Scientist: The target is a DinB family protein from Flavobacteriaceae, possibly just one domain of it: MNDPKNIAEEFSKNLERFRDLLENCTAEERNWKPSPSSWCLLELLGHLYDEECFDFRARIQHLFEHPNTAPPPIDPQGWVETHAYLKQDYGIAWKRFAKAREESLLWLQKNEEGPWQNEFNHPHFGRMSAALFLTNWLAHDYFHLRQIYKIKALFLEHHRGHSINYAGGL

The starting antibody Fv, numbered sequentially along each chain, is: VH: EVQLQESGPSLVKPSQTLSLTCSVTGDSIEFRIWSWIRKFPGNKLEYMGYIFLKGITNYHPSLKSRISITRDTSKNQYYLQLNSVTTEDTATYYCASGGYTVWGAGTTVTVSS VL: DIVLTQSPATLSVTPGDSVSLSCRASQSVGRYLHWYQQKSHESPRLLIKYAKILGSGIPSRFSGSGSGTDFTLSINSVETEDFGMYFCQQSSSDTPTFGGGTKLEIK

Modelled complex:
Amino acid sequence: MNDPKNIAEEFSKNLERFRDLLENCTAEERNWKPSPSSWCLLELLGHLYDEECFDFRARIQHLFEHPNTAPPPIDPQGWVETHAYLKQDYGIAWKRFAKAREESLLWLQKNEEGPWQNEFNHPHFGRMSAALFLTNWLAHDYFHLRQIYKIKALFLEHHRGHSINYAGGL
Amino acid sequence: EVQLQESGPSLVKPSQTLSLTCSVTGDSIEFRIWSWIRKFPGNKLEYMGYIFLKGITNYHPSLKSRISITRDTSKNQYYLQLNSVTTEDTATYYCASGGYTVWGAGTTVTVSS
Amino acid sequence: DIVLTQSPATLSVTPGDSVSLSCRASQSVGRYLHWYQQKSHESPRLLIKYAKILGSGIPSRFSGSGSGTDFTLSINSVETEDFGMYFCQQSSSDTPTFGGGTKLEIK
């Protein structure tokens, strides 16, 4: 699973899973929030794109070129406002993420034999390698797939007006 | 382990289309980059192009007008077509994995009348 | 296209000599420069990846150095099995390119 080749293959499969869940959502579903403090699917798309481009891929690329040097900081929570996720067109946001993932797959395949052991010392997390970022990048996909399924289940309850507790817990 | 094997004609006449097949075993071609590279007499290597997911291709600019790379995932094969060949296309043709870590044995193609 | 210029074109040496082969890129490729060996009737074999990292199973007498535009492949104490062609290759751009090669031959 930590082999860059196997992880890149899972990223490709996850893009199709994201496509099935996100590409053709209704306008009501796209902007619906389970609670005021939760993200809607539109905000989640903005987050997926930003994490793809400016967190995981960028940090791996940084370590390939600049071992033992900290990558530039990231601001995932601040990006919600500074990148104005809620003002984005949903179809454009989807296509942008899908294209970014395709570019990531191309780069990973070109660099499967790269220096994945390159690392730096993070002030809070200790030694962090390119391989560790790759593993967490795949985990990030699964955490957000779970979040999307949760949003869809709660939207179903909201839209239909029936409790979903009989089906089990989230 | 991944293995690649080129197949196709060893002799092609000028102005015809060169068609080669790369058969891949040990891995699915669906989610990987697969390349064609050739070596001219005189030992010069030239990247020709690759094919990737959903048929995405990249071609060397000097070949762009006459090259086509396609694939058939059900057969685990990918293909090279080079149109309008001349004697300058005489070379040994290799298929290779995306990182160029695994190469086929090569097939020599002569373009001659 | 990123042009890779290898020099010398031919290098004649006696087994036991130490040699250096040069590769210059027309623009920076960072550390995305790789070295291959090709002996007669064989497919290319990866020697050095990412300028400095030995490929799998490659003897430690091979080493690489450089970044940006100037790269060197060094062979410390050449052995008879080392004679053949050596190519550099860049993977920085979407269109990979190869150098023209250096032939290492017995003097």

How does it sit?

Colleague: All structures and binding effects here are model predictions, not experimental findings. VH lies across helical parts of the target. VH D27 and R32 form salt bridges with target K5 and E9, respectively, while VH I33, Y50 and F52 cover the stretch from target L105 to K110. VL K49 and Y50 hold the target loop around E113, VL Y32 meets target E65, and VL D94 pairs with target K110. This design is our first reference for comparison.

Scientist: What does VH G99→R do, in CDR-H3?

Colleague: The modelled interaction gets much weaker. The glycine only grazes target Q109, and with arginine the complex cannot be placed reliably. A long, charged side chain may simply have no room here.

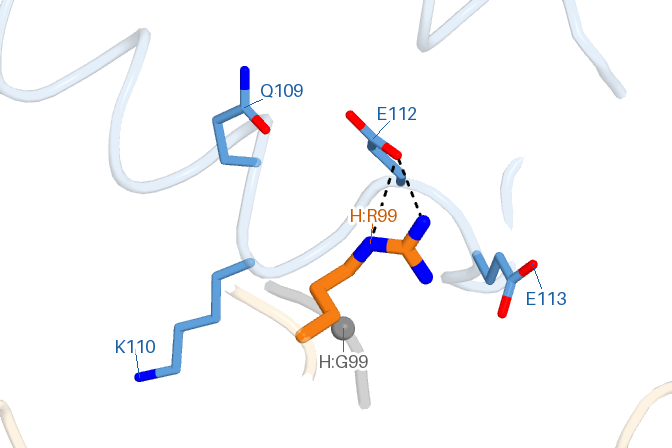
VH G99→R near target Q109, K110, E112 and E113, with the old side chain gray, the new one orange and target residues blue. In every panel, a dashed line is a polar contact in that particular model; only those that persist from model to model count as bonds in the text.

Scientist: How about VH F31→L/R32→Q with VL R31→Y?

Colleague: That is computed to be strongly unfavorable. In the reference, VH F31 rests against target E9, S12 and K13, and VH R32 adds a hydrogen bond to the target K5 backbone to its salt bridge. VL R31 only brushes the region around target E65. The variant has no dependable pose. Losing the VH arginine's charge could matter, but these edits cannot be separated.

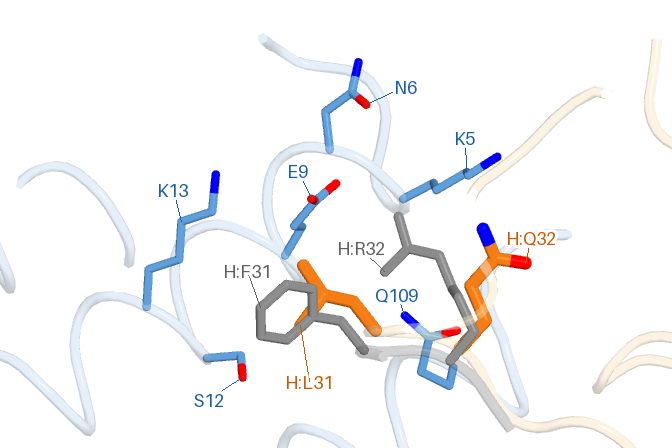
VH F31→L/R32→Q, overlaid on the reference pose, with target K5, E9, S12, K13 and Q109.

Scientist: And a tyrosine in CDR-H3, VH G99→Y?

Colleague: It is predicted to be deleterious, though less so than arginine. Again the glancing contact with target Q109 gives way to an uncertain pose. Since a charged and an aromatic replacement both lose, I infer that the position needs glycine's small size or backbone freedom.

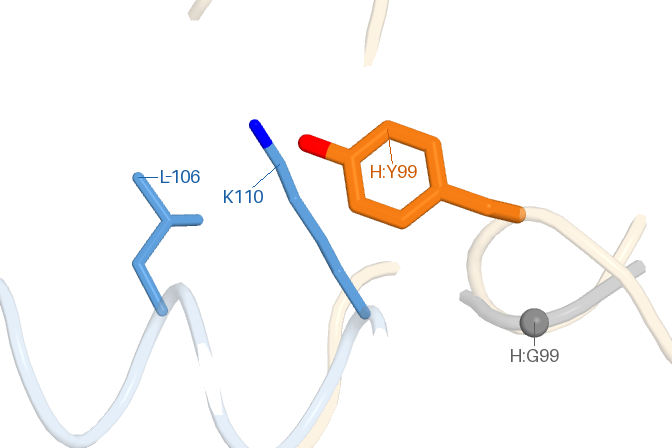
VH G99→Y, overlaid on the reference pose, with target L106 and K110.

Scientist: What about VH F31→V/Y50→D with VL S93→G?

Colleague: The variant is predicted to diminish binding sharply. It removes the VH F31 ring from the helix bearing target E9 and the VH Y50 ring from target L106 and K110, while VL S93 hardly reaches the target. No reliable arrangement emerges. Aspartate is a poor chemical partner for leucine, though its share of the loss is unknown.

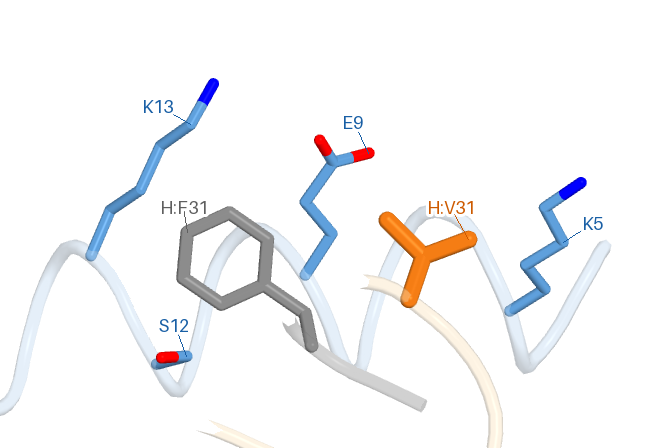
VH F31→V with target K5, E9, S12 and K13.

Scientist: Take VH I33→T/Y50→L with VL Y50→M.

Colleague: Together they are predicted to be very harmful. VH I33 and Y50 both cover target L106, and VL Y50 lies along target E113 to P115 while hydrogen bonding to N111. Methionine cannot replace that hydroxyl. The variant's placement is uncertain, perhaps because both chains give up packing at once.

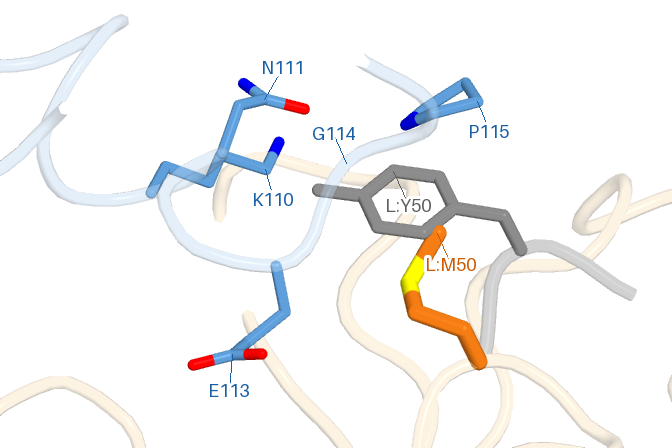
VL Y50→M with target K110, N111, E113, G114 and P115.

Scientist: What happens with VH F52→G and VL I53→M?

Colleague: The modelled interaction gets stronger, and this variant becomes the reference. In CDR-L2, the flexible methionine keeps isoleucine's contact with target P115 and also reaches G114. In CDR-H2, glycine gives up the ring's contacts with target L105 and L106. Elsewhere, VH I33 gains target K110 and VL R31 hydrogen bonds to the target E65 backbone, while VH F31 loses target K13 and VH R32 loses Q109. Removing the ring may let the Fv settle differently, but neither edit is tested alone.

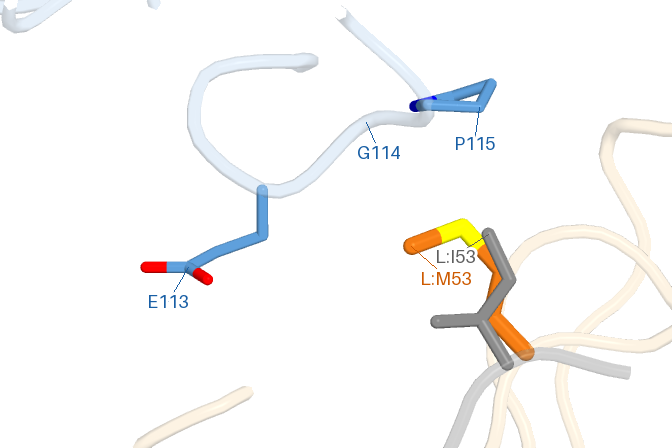
VL I53→M with target E113, G114 and P115.

Scientist: From there, VH D27→Y/Y50→V with VL K49→N?

Colleague: Predicted binding is greatly diminished. VH D27 pairs with target K5, and the framework residue VL K49 holds target E113 through a salt bridge and a backbone hydrogen bond. Neutral replacements cannot keep those charge pairs, and valine offers target L106 much less surface than VH Y50 does. Any of these could contribute, and the pose is too uncertain to say more.

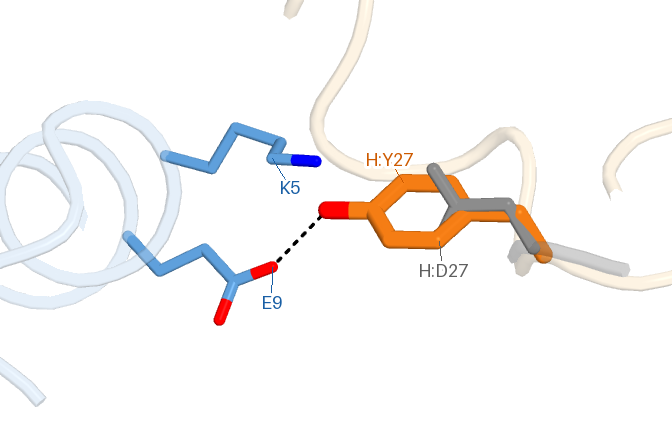
VH D27→Y with target K5 and E9.

Scientist: And VL R31→V/S92→K/S93→K?

Colleague: This set is computed to be favorable, so it carries forward. Neither CDR-L3 serine has a lasting target contact, but VL K92 now forms a salt bridge with target E65. VL K93 finds no stable partner. VL V31 stays against target E65, although the arginine's backbone hydrogen bond and its contact with target P67 are gone. The new charge pair plausibly outweighs those losses.

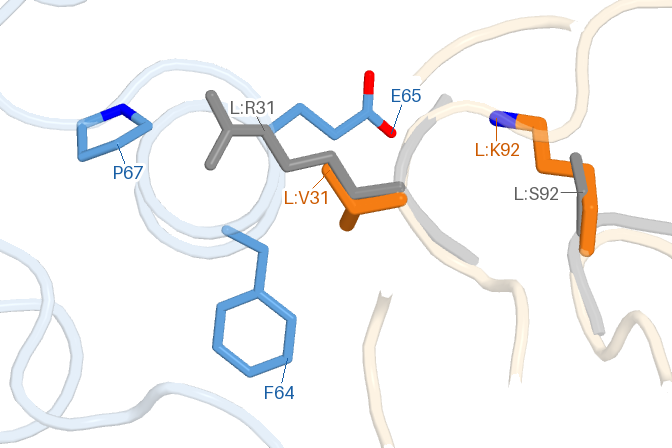
VL R31→V/S92→K with target F64, E65 and P67.

Scientist: What does VL P96→D do on its own?

Colleague: It is predicted to be beneficial and joins the reference. The proline makes no consistent contact, whereas aspartate forms a salt bridge with target K110. VL D94 loses its own bridge to that lysine, and VL K93 gains a backbone hydrogen bond with it. The edit itself earns the credit, presumably because VL position 96 places the negative charge better.

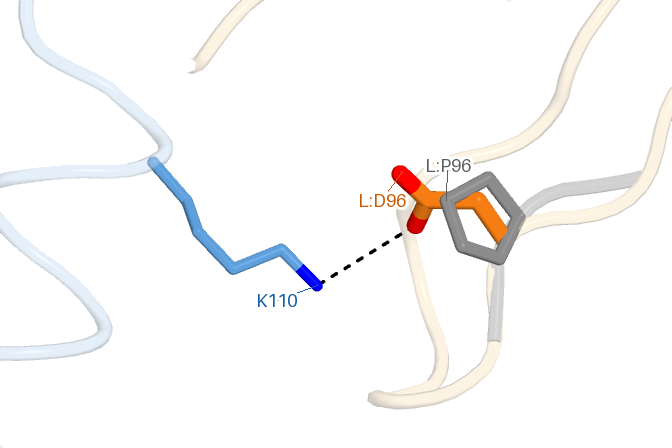
VL P96→D with target K110.

Scientist: How do VH F31→L/I33→L and VL G30→S fare?

Colleague: They are predicted to boost binding, giving a new reference. VH L31 keeps target E9 and the backbone hydrogen bond with Q109, trading S12 for K5. VH L33 stays against target Q109 and K110 but leaves L106. VL S30 reaches target E65, which glycine does not. VH L53 also gains a backbone hydrogen bond with target Q109, and VH K54 is no longer near the like charge of target R19. Since VH F31→L is tolerated here, its earlier companions may explain that variant's loss, though the background differs.

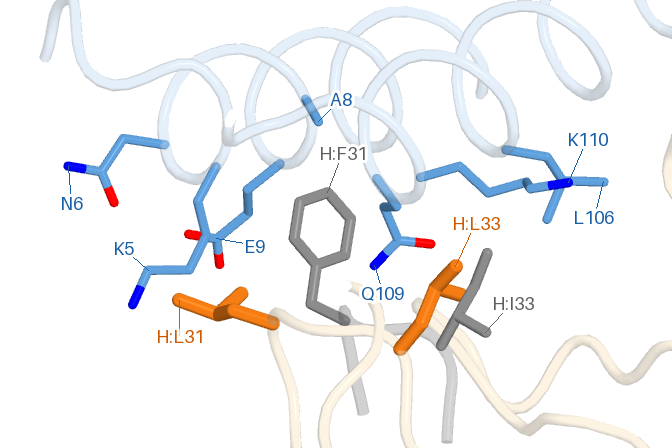
VH F31→L/I33→L with target K5, E9, L106, Q109 and K110.

Scientist: What about VH L33→S with VL Y50→W?

Colleague: The modelled interaction becomes far weaker, with no trustworthy pose. Serine is probably too short to cover target Q109 and K110 as leucine does. VL Y50 by now touches target F64 as well as E113 to P115, and tryptophan is bulkier and lacks its hydroxyl for target N111. Both positions also change together in the earlier losing variant, so I cannot say which matters more.

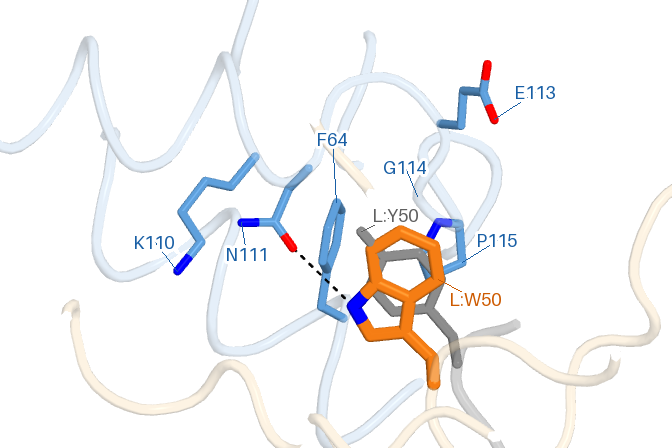
VL Y50→W with target F64, N111, E113, G114 and P115.

Scientist: And VH I29→V/K54→L/I56→L?

Colleague: That combination is predicted to be helpful, and the reference takes it on. VH K54 only skims target S12, whereas leucine settles against S12 and L105. VH L56 lies against target E102 and L106, where isoleucine just brushes L106. VH position 29 has no regular contact either way. VH L53 gains packing with target A8 and Q109, while VH L31 loses target K5. The likely benefit is nonpolar CDR-H2 side chains covering the target's exposed leucines.

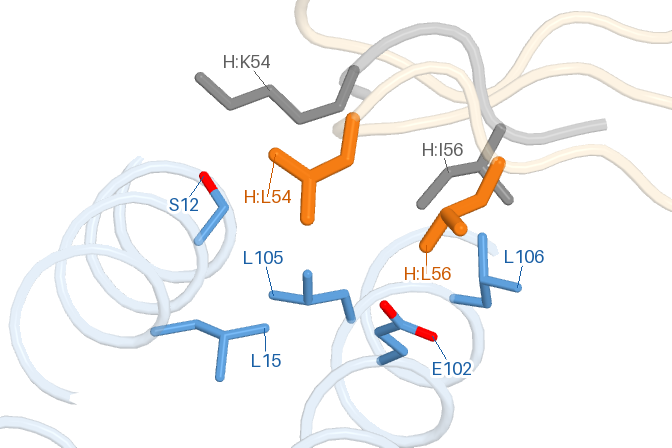
VH K54→L/I56→L with target S12, L15, E102, L105 and L106.

Scientist: What comes of VH Y50→L/L53→E?

Colleague: It is computed to be highly unfavorable. Leucine at VH 50 scarcely reaches target L106. VH E53 keeps its packing and backbone hydrogen bond with target Q109 but loses A8. VH L54 also comes away from target S12 and L105, and VH L31 loses its hydrogen bond with Q109. A shorter side chain and a charge in a largely nonpolar patch may each loosen the fit.

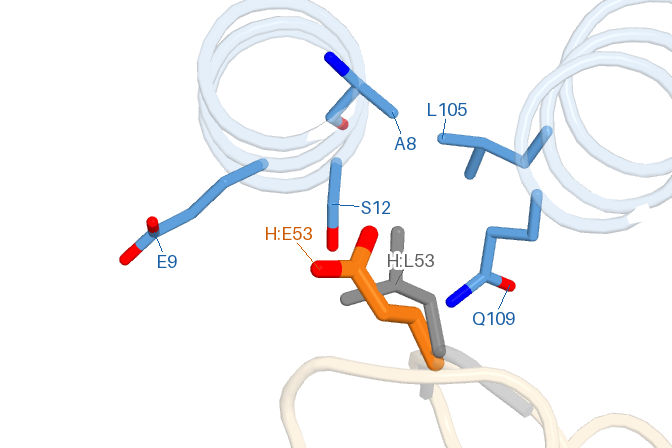
VH L53→E with target A8, E9, S12, L105 and Q109.

Scientist: And VH L53→F with VL Y32→S/S91→R?

Colleague: These are predicted to be strongly deleterious. VH F53 spreads onto target E9, S12 and L105, but VH L54 loses S12 and L105, as though displaced. VL S32 gives up the tyrosine's packing and hydrogen bond with target E65. VL R91 makes a backbone hydrogen bond with target K110, which serine only grazes, and VH L31 regains target K5. The new contacts apparently cannot make up for the lost ones.

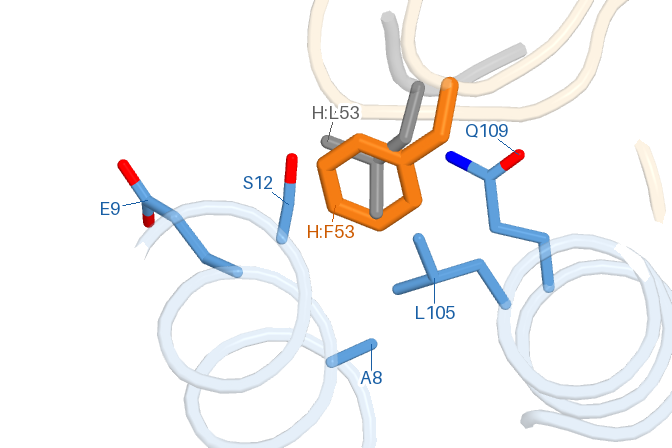
VH L53→F with target A8, E9, S12, L105 and Q109.

Scientist: Which design is best overall?

Colleague: The reference carrying VH I29→V/F31→L/I33→L/F52→G/K54→L/I56→L and VL G30→S/R31→V/I53→M/S92→K/S93→K/P96→D. Its modelled interaction is far stronger than the starting design's, and its interface is predicted with confidence.

Its sequence is: VH: EVQLQESGPSLVKPSQTLSLTCSVTGDSVELRLWSWIRKFPGNKLEYMGYIGLLGLTNYHPSLKSRISITRDTSKNQYYLQLNSVTTEDTATYYCASGGYTVWGAGTTVTVSS VL: DIVLTQSPATLSVTPGDSVSLSCRASQSVSVYLHWYQQKSHESPRLLIKYAKMLGSGIPSRFSGSGSGTDFTLSINSVETEDFGMYFCQQSKKDTDTFGGGTKLEIK

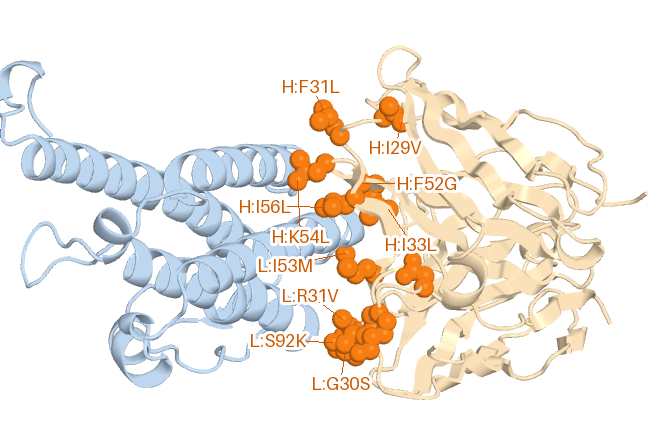
The whole final complex, with the target pale blue, the binder pale orange and side chains that differ from the start as orange spheres.

Scientist: So what does this target want from a binder?

Colleague: The predictions favor leucines at VH 31, 33, 53, 54 and 56 over the helical surface around target A8, S12, L105, L106 and Q109, with VH Y50 against L106. They favor complementary charges at VL K92 for target E65, VL D96 for K110 and VL K49 for E113. VL Y32 and Y50 supply both packing and hydrogen bonds, to target E65 and N111 respectively, while VL M53 covers G114 and P115.

They disfavor large side chains at VH 99. They also disfavor variants that replace those tyrosines, put a small polar residue at VH 33, or put an acid or a ring at VH 53, although those edits always come with others and their individual costs remain uncertain.